Student: The target is a bacterial HPt domain-containing protein, with this sequence: MEAINNLRSLGDEGDDTFLREIITIYLEDTPLRIADLKKSFHDGDKALFTRSAHTIKGSSANVGSSRVRSIAEQIEQRSKVEPIAGLADLIKELDQAYAEASKRLASYQV

The starting minibinder is: SLNMRLRARALFAETPEEVDEIFDALEKVPGVTVEQLEKIRDYMAANSDNPAVKERAAERRQAFIKKLQ

Computed backbone of the complex, before any changes:
């Protein structure tokens, strides 16, 4: 996977410790951003909702979580042009995509 | 390690203020090398989706190099 290889190159050759730290940060932070997304959805807080989706998109790109990135991008873009109340199904898809990505990324946390 | 955690955090910075906070902290951590900082700054300058973060990372690289001279 190209995104993971780019991150791996920032550490020492043959040593994935730095890559694992990057993945650990993603797995710790992303549930918090999804919680922000859900809270802002329920509160009607469009600014926090859009900002949370943007953060999830960018962090998912870093670690190569392509489905999470794609769904977060859809949420972000639609939140700018339509009421966020209509986006509940995308939030459910995001949850599923993150669950799948976290399972795959856990293999790097030996 | 604090070195590794801060460098990893830098990759997720979303504002120039976060860039500053992280690199200021890194300058105080024993054992952080110029090479480590240059790798992270160059990656951020090339790859961040946020233009303000890219620009600030590039500015921090230059300021740090001058400080070492």
């Amino acid at each position: 996977m190209e995104a993971i290889n780019n991150l791996r190159s920032l550490g020492d050759e043959g040593d994935d410790t730095f890559l694992r730290e990057i993945i650990t940060i993603y797995l710790e932070d992303t549930p918090l951003r999804i919680a922000d997304l859900k809270k802002s959805f329920h509160d009607g807080d469009k600014a926090l909702f859009t900002r949370s989706a943007h953060t999830i998109k960018g962090s998912s790109a870093n670690v190569g979580s392509s489905r999470v990135r794609s769904i977060a991008e859809q949420i972000e873009q639609r939140s700018k042009v339509e009421p966020i109340a209509g986006l509940a199904d995308l939030i459910k898809e995001l949850d599923q995509a993150y669950a799948e990505a976290s399972k795959r990324l856990a293999s790097y946390q030996v | 390690s604090l070195n590794m955690r801060l460098r990893a955090r830098a990759l997720f910075a979303e504002t120039p203020e976060e860039v500053d906070e992280i690199f200021d902290a890194l300058e105080k951590v024993p054992g952080v090398t110029v090479e480590q900082l240059e790798k992270i700054r160059d990656y951020m300058a090339a790859n961040s989706d946020n233009p303000a973060v890219k620009e600030r990372a590039a500015e921090r690289r230059q300021a740090f190099i001058k400080k070492l001279q």

The structures are computed rather than measured, and so is every verdict on whether an edit strengthens, weakens or maintains binding.

What does changing the binder's glutamine 36 to histidine do?

Tutor: Gln36, in helix 3, has no lasting contact with the target. The mutant scores far below the parent, which here is the starting design. It cannot be placed reliably on the target, and the contacts do not explain why.

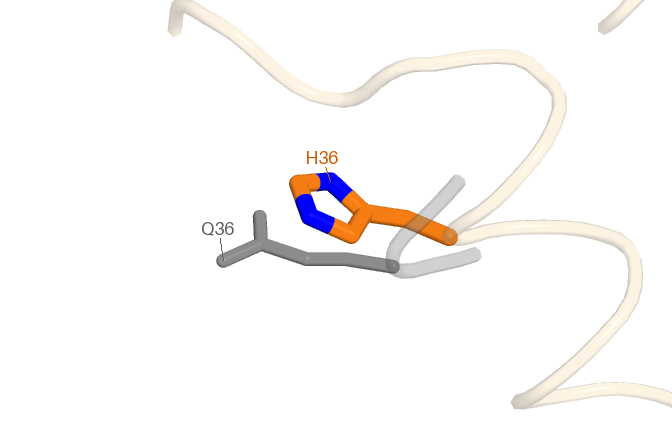
Glutamine 36 to histidine is overlaid on the parent's pose, with the old side chain gray and the new one orange; target residues, blue in these close-ups, are too distant to appear. Each close-up shows one of several predicted models, with close polar atoms joined by dashes; the discussion ignores those that don't recur across predictions.

Student: What about arginine 5 to tyrosine?

Tutor: Arg5, in helix 1, lies against the target's Glu21. The predicted effect is strongly negative, and no dependable binding arrangement emerges. Losing a positive charge beside an acidic residue may be costly in this parent.

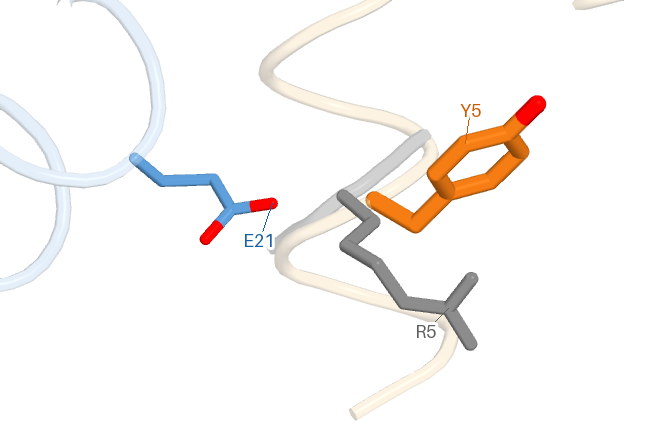
Arginine 5 to tyrosine is overlaid on the parent's pose beside the target's Glu21.

Student: Suppose we pair glutamate 14 to serine with tyrosine 43 to asparagine.

Tutor: Glu14, in a loop, touches and hydrogen-bonds to the target's Thr55, while Tyr43, in helix 3, rests on the target's Leu7 and Leu10. This mutant is expected to be a much weaker binder, and its position is uncertain. Serine may be too short for the hydrogen bond, and asparagine too small and polar to cover the leucines, but we cannot tell which matters.

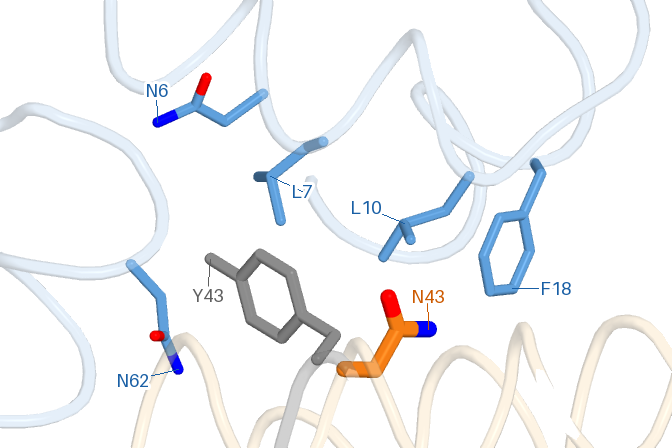
Tyrosine 43 to asparagine is overlaid on the parent's pose near the target's Asn6, Leu7, Leu10, Phe18 and Asn62.

Student: And phenylalanine 12 to histidine?

Tutor: Phe12, in helix 1, nestles among the target's Ile22, Ile25, Ser59 and Asn62. The edit is predicted to be severely damaging, leaving no trustworthy placement. Histidine keeps a ring, but a smaller, more polar one that probably suits the isoleucines poorly.

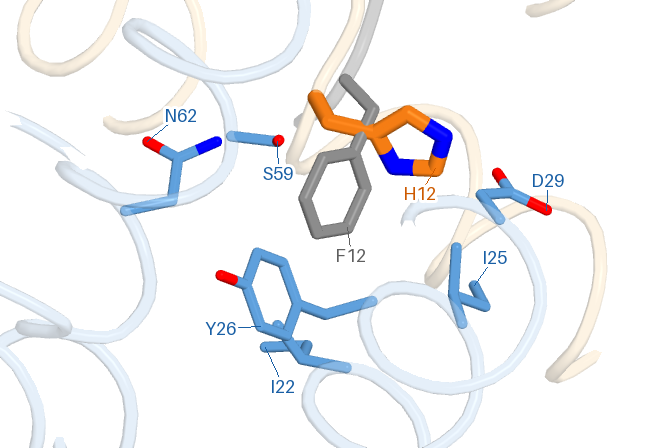
Phenylalanine 12 to histidine is overlaid on the parent's pose among the target's Ile22, Ile25, Tyr26, Asp29, Ser59 and Asn62.

Student: How does glutamate 35 to aspartate fare?

Tutor: Glu35 belongs to helix 3 and does not consistently touch the target. The mutant scores above the parent and becomes the new parent. Asp35 keeps the charge on a shorter side chain and also stays clear of the target, so the contacts leave the gain unexplained.

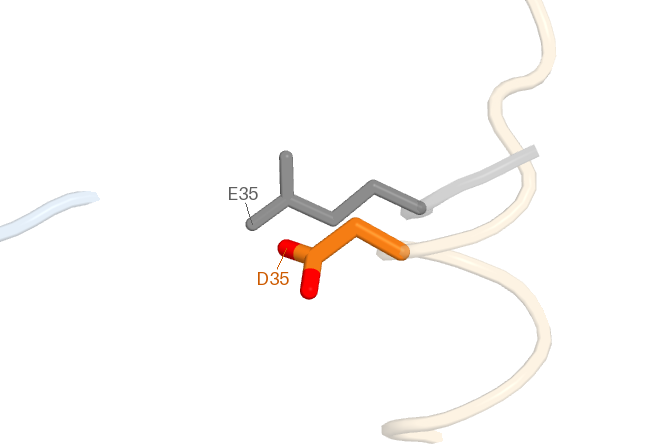
Glutamate 35 to aspartate is shown with no target residue close enough to draw.

Student: With Asp35 in place, what does arginine 5 to tyrosine do?

Tutor: In this parent, Arg5 touches the target's Glu21 and Ile25 and forms salt bridges with its Glu21 and Glu28. Predicted binding is far weaker, with no convincing arrangement of the two chains. A neutral tyrosine cannot make those salt bridges, and perhaps nothing in this background compensates.

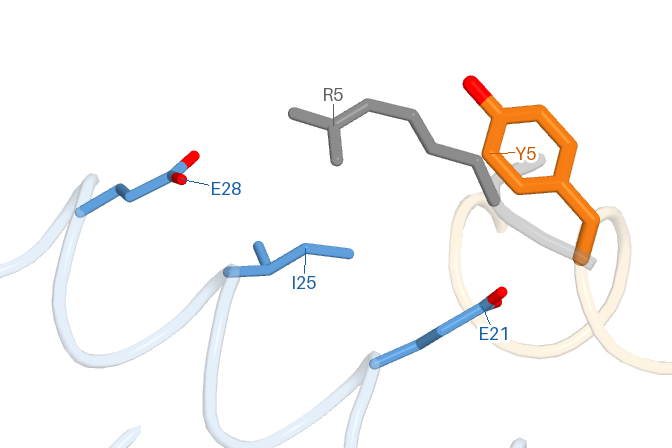
Arginine 5 to tyrosine is shown with the target's Glu21, Ile25 and Glu28.

Student: What happens with phenylalanine 12 to isoleucine?

Tutor: Phe12 still sits among the target's Ile22, Ile25, Ser59 and Asn62. The mutant scores well below the parent and lacks a reliable pose. Isoleucine is hydrophobic and histidine aromatic, yet neither substitutes, which suggests that this site needs a large, flat, nonpolar ring.

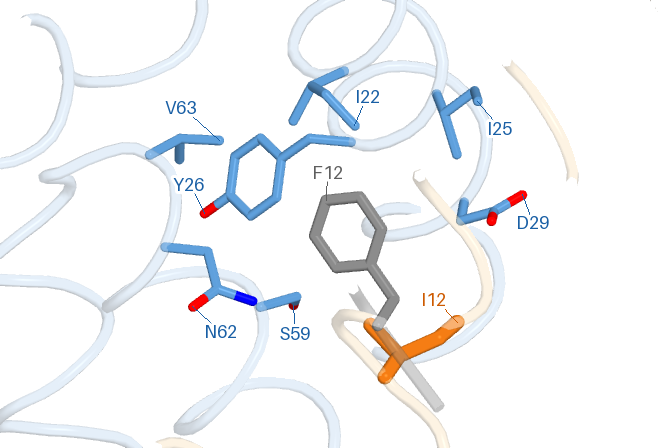
Phenylalanine 12 to isoleucine is shown among the target's Ile22, Ile25, Tyr26, Asp29, Ser59, Asn62 and Val63.

Student: What about its neighbor, leucine 11 to valine?

Tutor: Leu11, in helix 1, meets the target's Leu10 and Ile22, and its backbone hydrogen-bonds to the target's Asn62. The predicted effect is positive, so Val11 is carried forward. Valine keeps that bond and touches the target's Leu7, Ile22 and Asn62. The binder's Phe12 now also reaches the target's Tyr26 and Val63, while Arg5 loses contact with the target's Ile25. A smaller hydrophobic side chain may let the helix settle more snugly around Phe12.

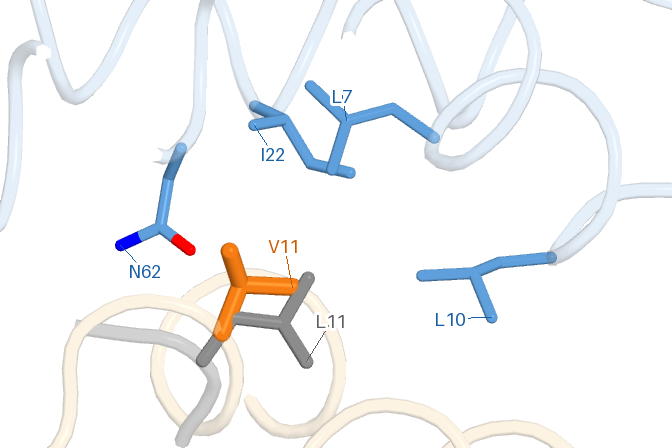
Leucine 11 to valine is shown with the target's Leu7, Leu10, Ile22 and Asn62.

Student: And serine 48 to glutamate?

Tutor: Ser48 lies in a loop, without persistent target contact. The edit is predicted to be highly damaging. Glu48 makes no such contact either, though the binder's Tyr43 picks up the target's Asn6 and Phe12 loses the target's Val63. A change in the loop might shift the binder, but these small differences hardly explain so large a drop.

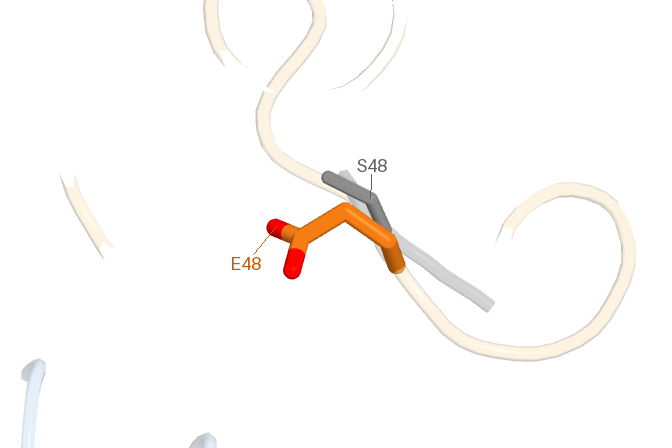
Serine 48 to glutamate is shown with no target residue in range.

Student: What if we combine arginine 9 to histidine with lysine 39 to leucine?

Tutor: Arg9, in helix 1, lies along the target's Ile25 and makes a salt bridge with its Asp29. Lys39, in helix 3, touches the target's Leu10. Predicted binding is much weaker. Both new side chains keep the nonpolar contacts, but the salt bridge disappears, as does a contact between the binder's Tyr43 and the target's Asn62. The short, mostly uncharged histidine is a plausible cause, although Leu39 could contribute.

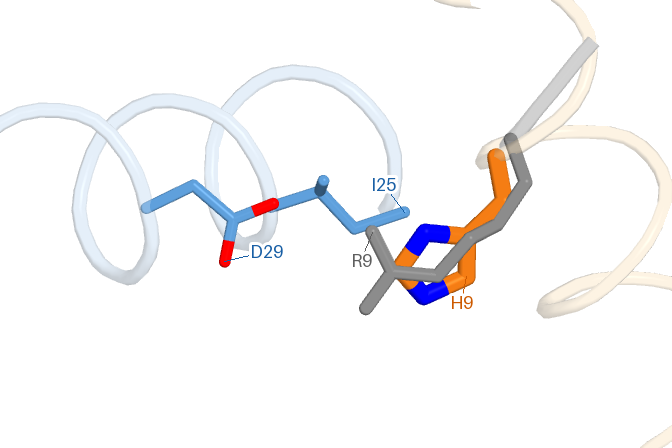
Arginine 9 to histidine is shown with the target's Ile25 and Asp29.

Student: How about alanine 8 to tryptophan?

Tutor: Ala8, in helix 1, fits against the target's Phe18, Glu21 and Ile22. The mutant is expected to be a far weaker binder, and no credible docking is found. Where a methyl group already touches the target, tryptophan's double ring probably has no room.

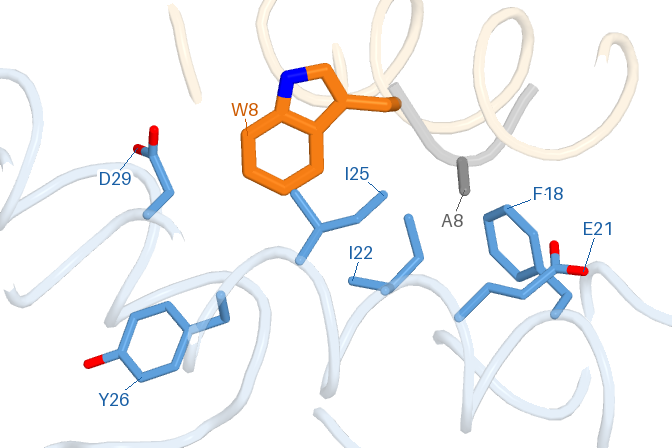
Alanine 8 to tryptophan is shown near the target's Phe18, Glu21, Ile22, Ile25, Tyr26 and Asp29.

Student: What does arginine 9 to isoleucine do?

Tutor: Arg9 contacts the target's Ile25 and pairs with its Asp29. The predicted effect is sharply negative, with the binder's placement left in doubt. Isoleucine could offer a greasy surface to Ile25 but no charge to Asp29. Together with the histidine mutant, this suggests that the salt bridge matters.

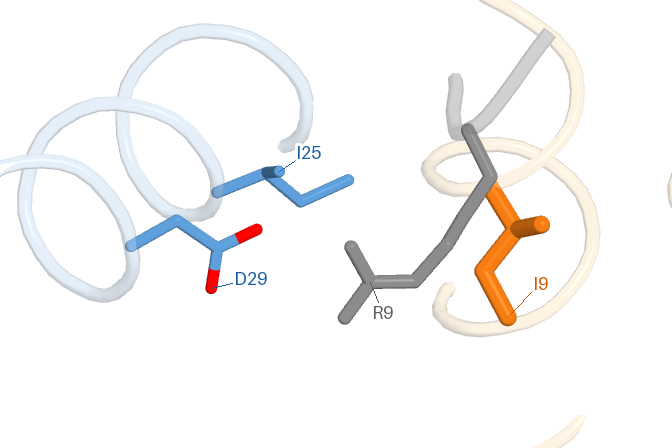
Arginine 9 to isoleucine is overlaid on the parent's pose beside the target's Ile25 and Asp29.

Student: And arginine 61 to tyrosine?

Tutor: Arg61, in helix 4, has no regular partner on the target. The edit is predicted to be advantageous, and Tyr61 joins Asp35 and Val11 in the parent. The tyrosine does not engage the target either. An effect on the binder's own fold or charge is possible, but the contacts give no answer.

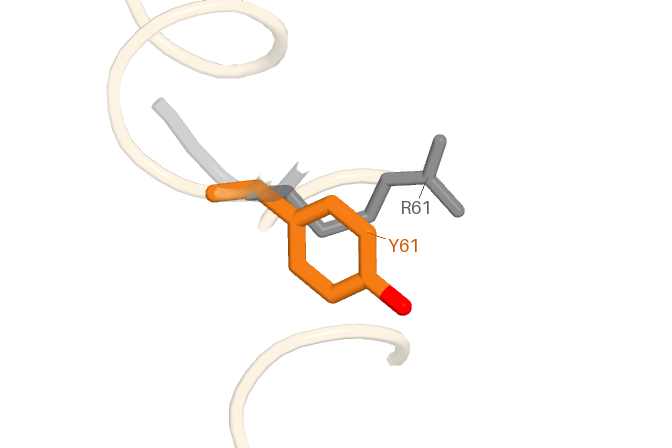
Arginine 61 to tyrosine is shown with no target residue near enough to appear.

Student: What about arginine 7 to tyrosine?

Tutor: Arg7, in helix 1, leans on the target's Phe18. This mutant scores far below the parent and cannot be positioned with confidence. Arginine can lay its flexible chain and charged tip against an aromatic ring, an arrangement that a stiffer, neutral tyrosine may not reproduce.

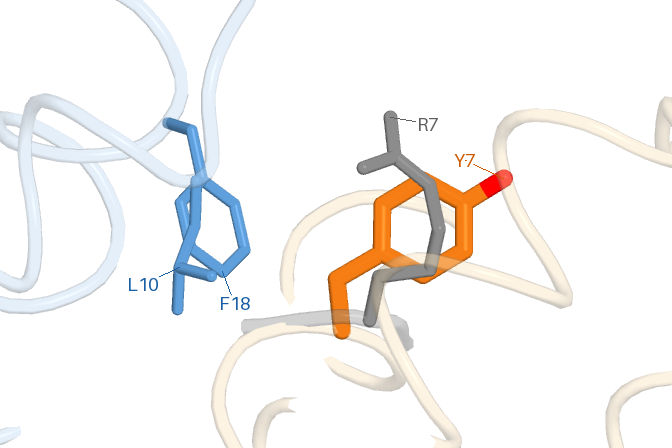
Arginine 7 to tyrosine is shown with the target's Leu10 and Phe18.

Student: Suppose arginine 7 to isoleucine comes with valine 11 to serine.

Tutor: Arg7 meets the target's Phe18, while Val11 touches its Leu7, Ile22 and Asn62, with a backbone hydrogen bond to Asn62. The pair is predicted to be very damaging, and the complex is poorly defined. Isoleucine lacks arginine's reach and charge, and serine puts a hydroxyl among nonpolar side chains. Either or both could be responsible.

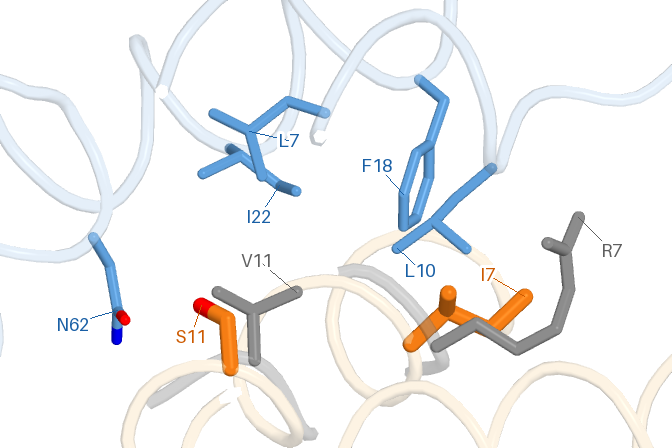
Valine 11 to serine and arginine 7 to isoleucine are shown with the target's Leu7, Leu10, Phe18, Ile22 and Asn62.

Student: What about leucine 2 to isoleucine together with arginine 7 to tyrosine?

Tutor: Leu2, early in helix 1, makes no sustained target contact, and Arg7 rests against the target's Phe18. A much weaker binder is expected, with no dependable pose. Tyr7 alone already causes a large drop, so we learn only that Ile2 does not rescue it.

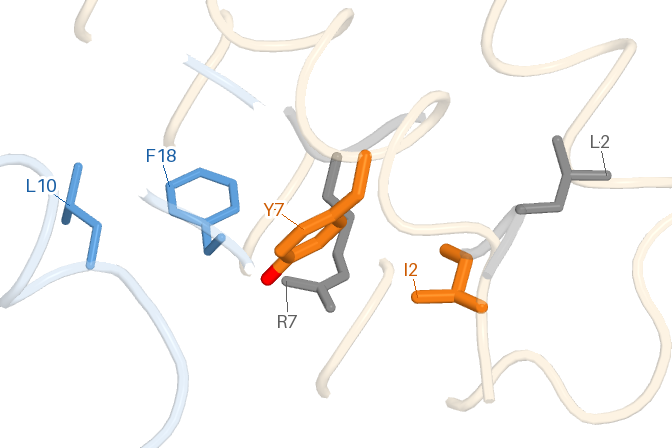
Arginine 7 to tyrosine and leucine 2 to isoleucine are shown with the target's Leu10 and Phe18.

Student: And arginine 5 to tyrosine alongside arginine 7 to tyrosine?

Tutor: Arg5 touches the target's Glu21 and forms salt bridges with its Glu21 and Glu28, while Arg7 contacts its Phe18. Predicted binding is far weaker, and the placement is again unreliable. Helix 1 gives up positive charge near an acidic surface, though Tyr7 alone could account for the result.

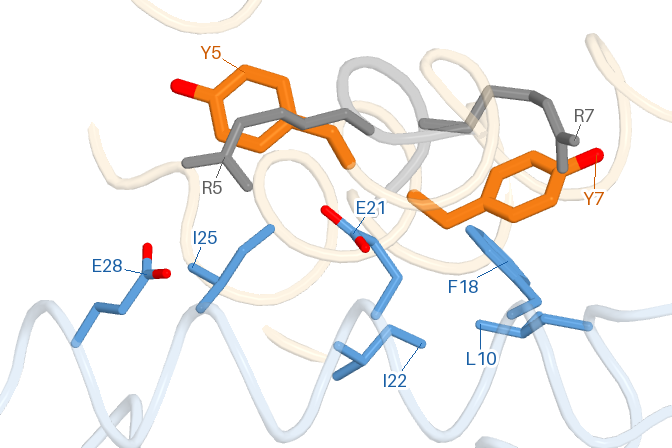
Arginine 5 to tyrosine and arginine 7 to tyrosine are overlaid on the parent's pose near the target's Leu10, Phe18, Glu21, Ile22, Ile25 and Glu28.

Student: What happens when arginine 5 to tyrosine is paired with lysine 28 to glutamate?

Tutor: Arg5 has the same salt bridges to the target's Glu21 and Glu28, and the binder's Lys28, in helix 2, has no stable target contact. The predicted effect is positive, and both edits are kept. Tyr5 gives up the salt bridges and lies against the target's Ile25, a reasonable partner for its ring. The binder's new Glu28 stays off the target.

Tyr5 scored far below the parent in every earlier mutant containing it, so its value seems to depend on the rest of the binder. Neither edit appears alone on this parent, so neither can take the credit, and the contacts do not reveal how they might cooperate.

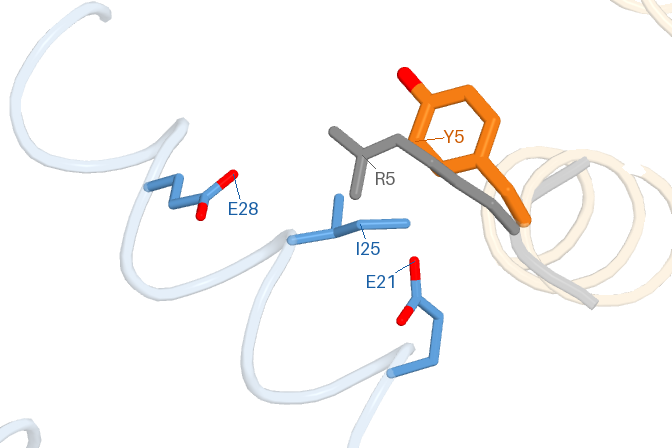
Arginine 5 to tyrosine is shown with the target's Glu21, Ile25 and Glu28.

Student: Which design is best overall?

Tutor: That one, which carries Tyr5, Val11, Glu28, Asp35 and Tyr61. It scores far above the starting design, and its interface is predicted with confidence. Its sequence is: SLNMYLRARAVFAETPEEVDEIFDALEEVPGVTVDQLEKIRDYMAANSDNPAVKERAAERYQAFIKKLQ

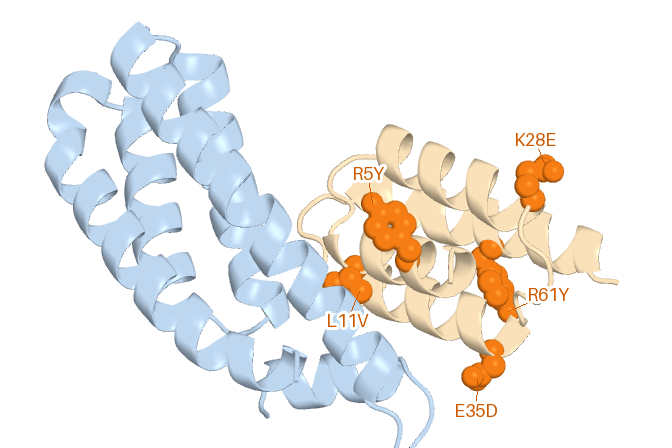
The whole final complex is shown with the target pale blue, the binder pale orange and the side chains that differ from the start as orange spheres.

Student: What does this target want from a binder?

Tutor: The predictions favor a helix fitted closely to the hydrophobic surface around the target's Phe18, Ile22 and Ile25. On the binder, that means a small residue like Ala8, a compact nonpolar one like Val11 with its backbone bonded to the target's Asn62, and the large nonpolar ring of Phe12, reaching toward the target's Tyr26 and Val63. Long, positive side chains are favored at position 7, against the target's Phe18, and position 9, opposite its Asp29.

Around that core, the binder's Glu14 hydrogen-bonds to the target's Thr55, Lys39 touches its Leu10, and Tyr43 covers its Leu7 and Leu10 while hydrogen-bonding to Asn62. These positions were edited only in pairs, so their individual needs are less certain. The binder's Met4, against the target's Thr17, Phe18 and Glu21, is untested.

The predictions argue against bulk at position 8, a smaller or polar replacement for Phe12, and removing Arg7 or Arg9. Tyrosine at position 5 is favored only in the final combination. Positions away from the target also need care, since Asp35 and Tyr61 strengthen predicted binding while His36 and Glu48 greatly weaken it.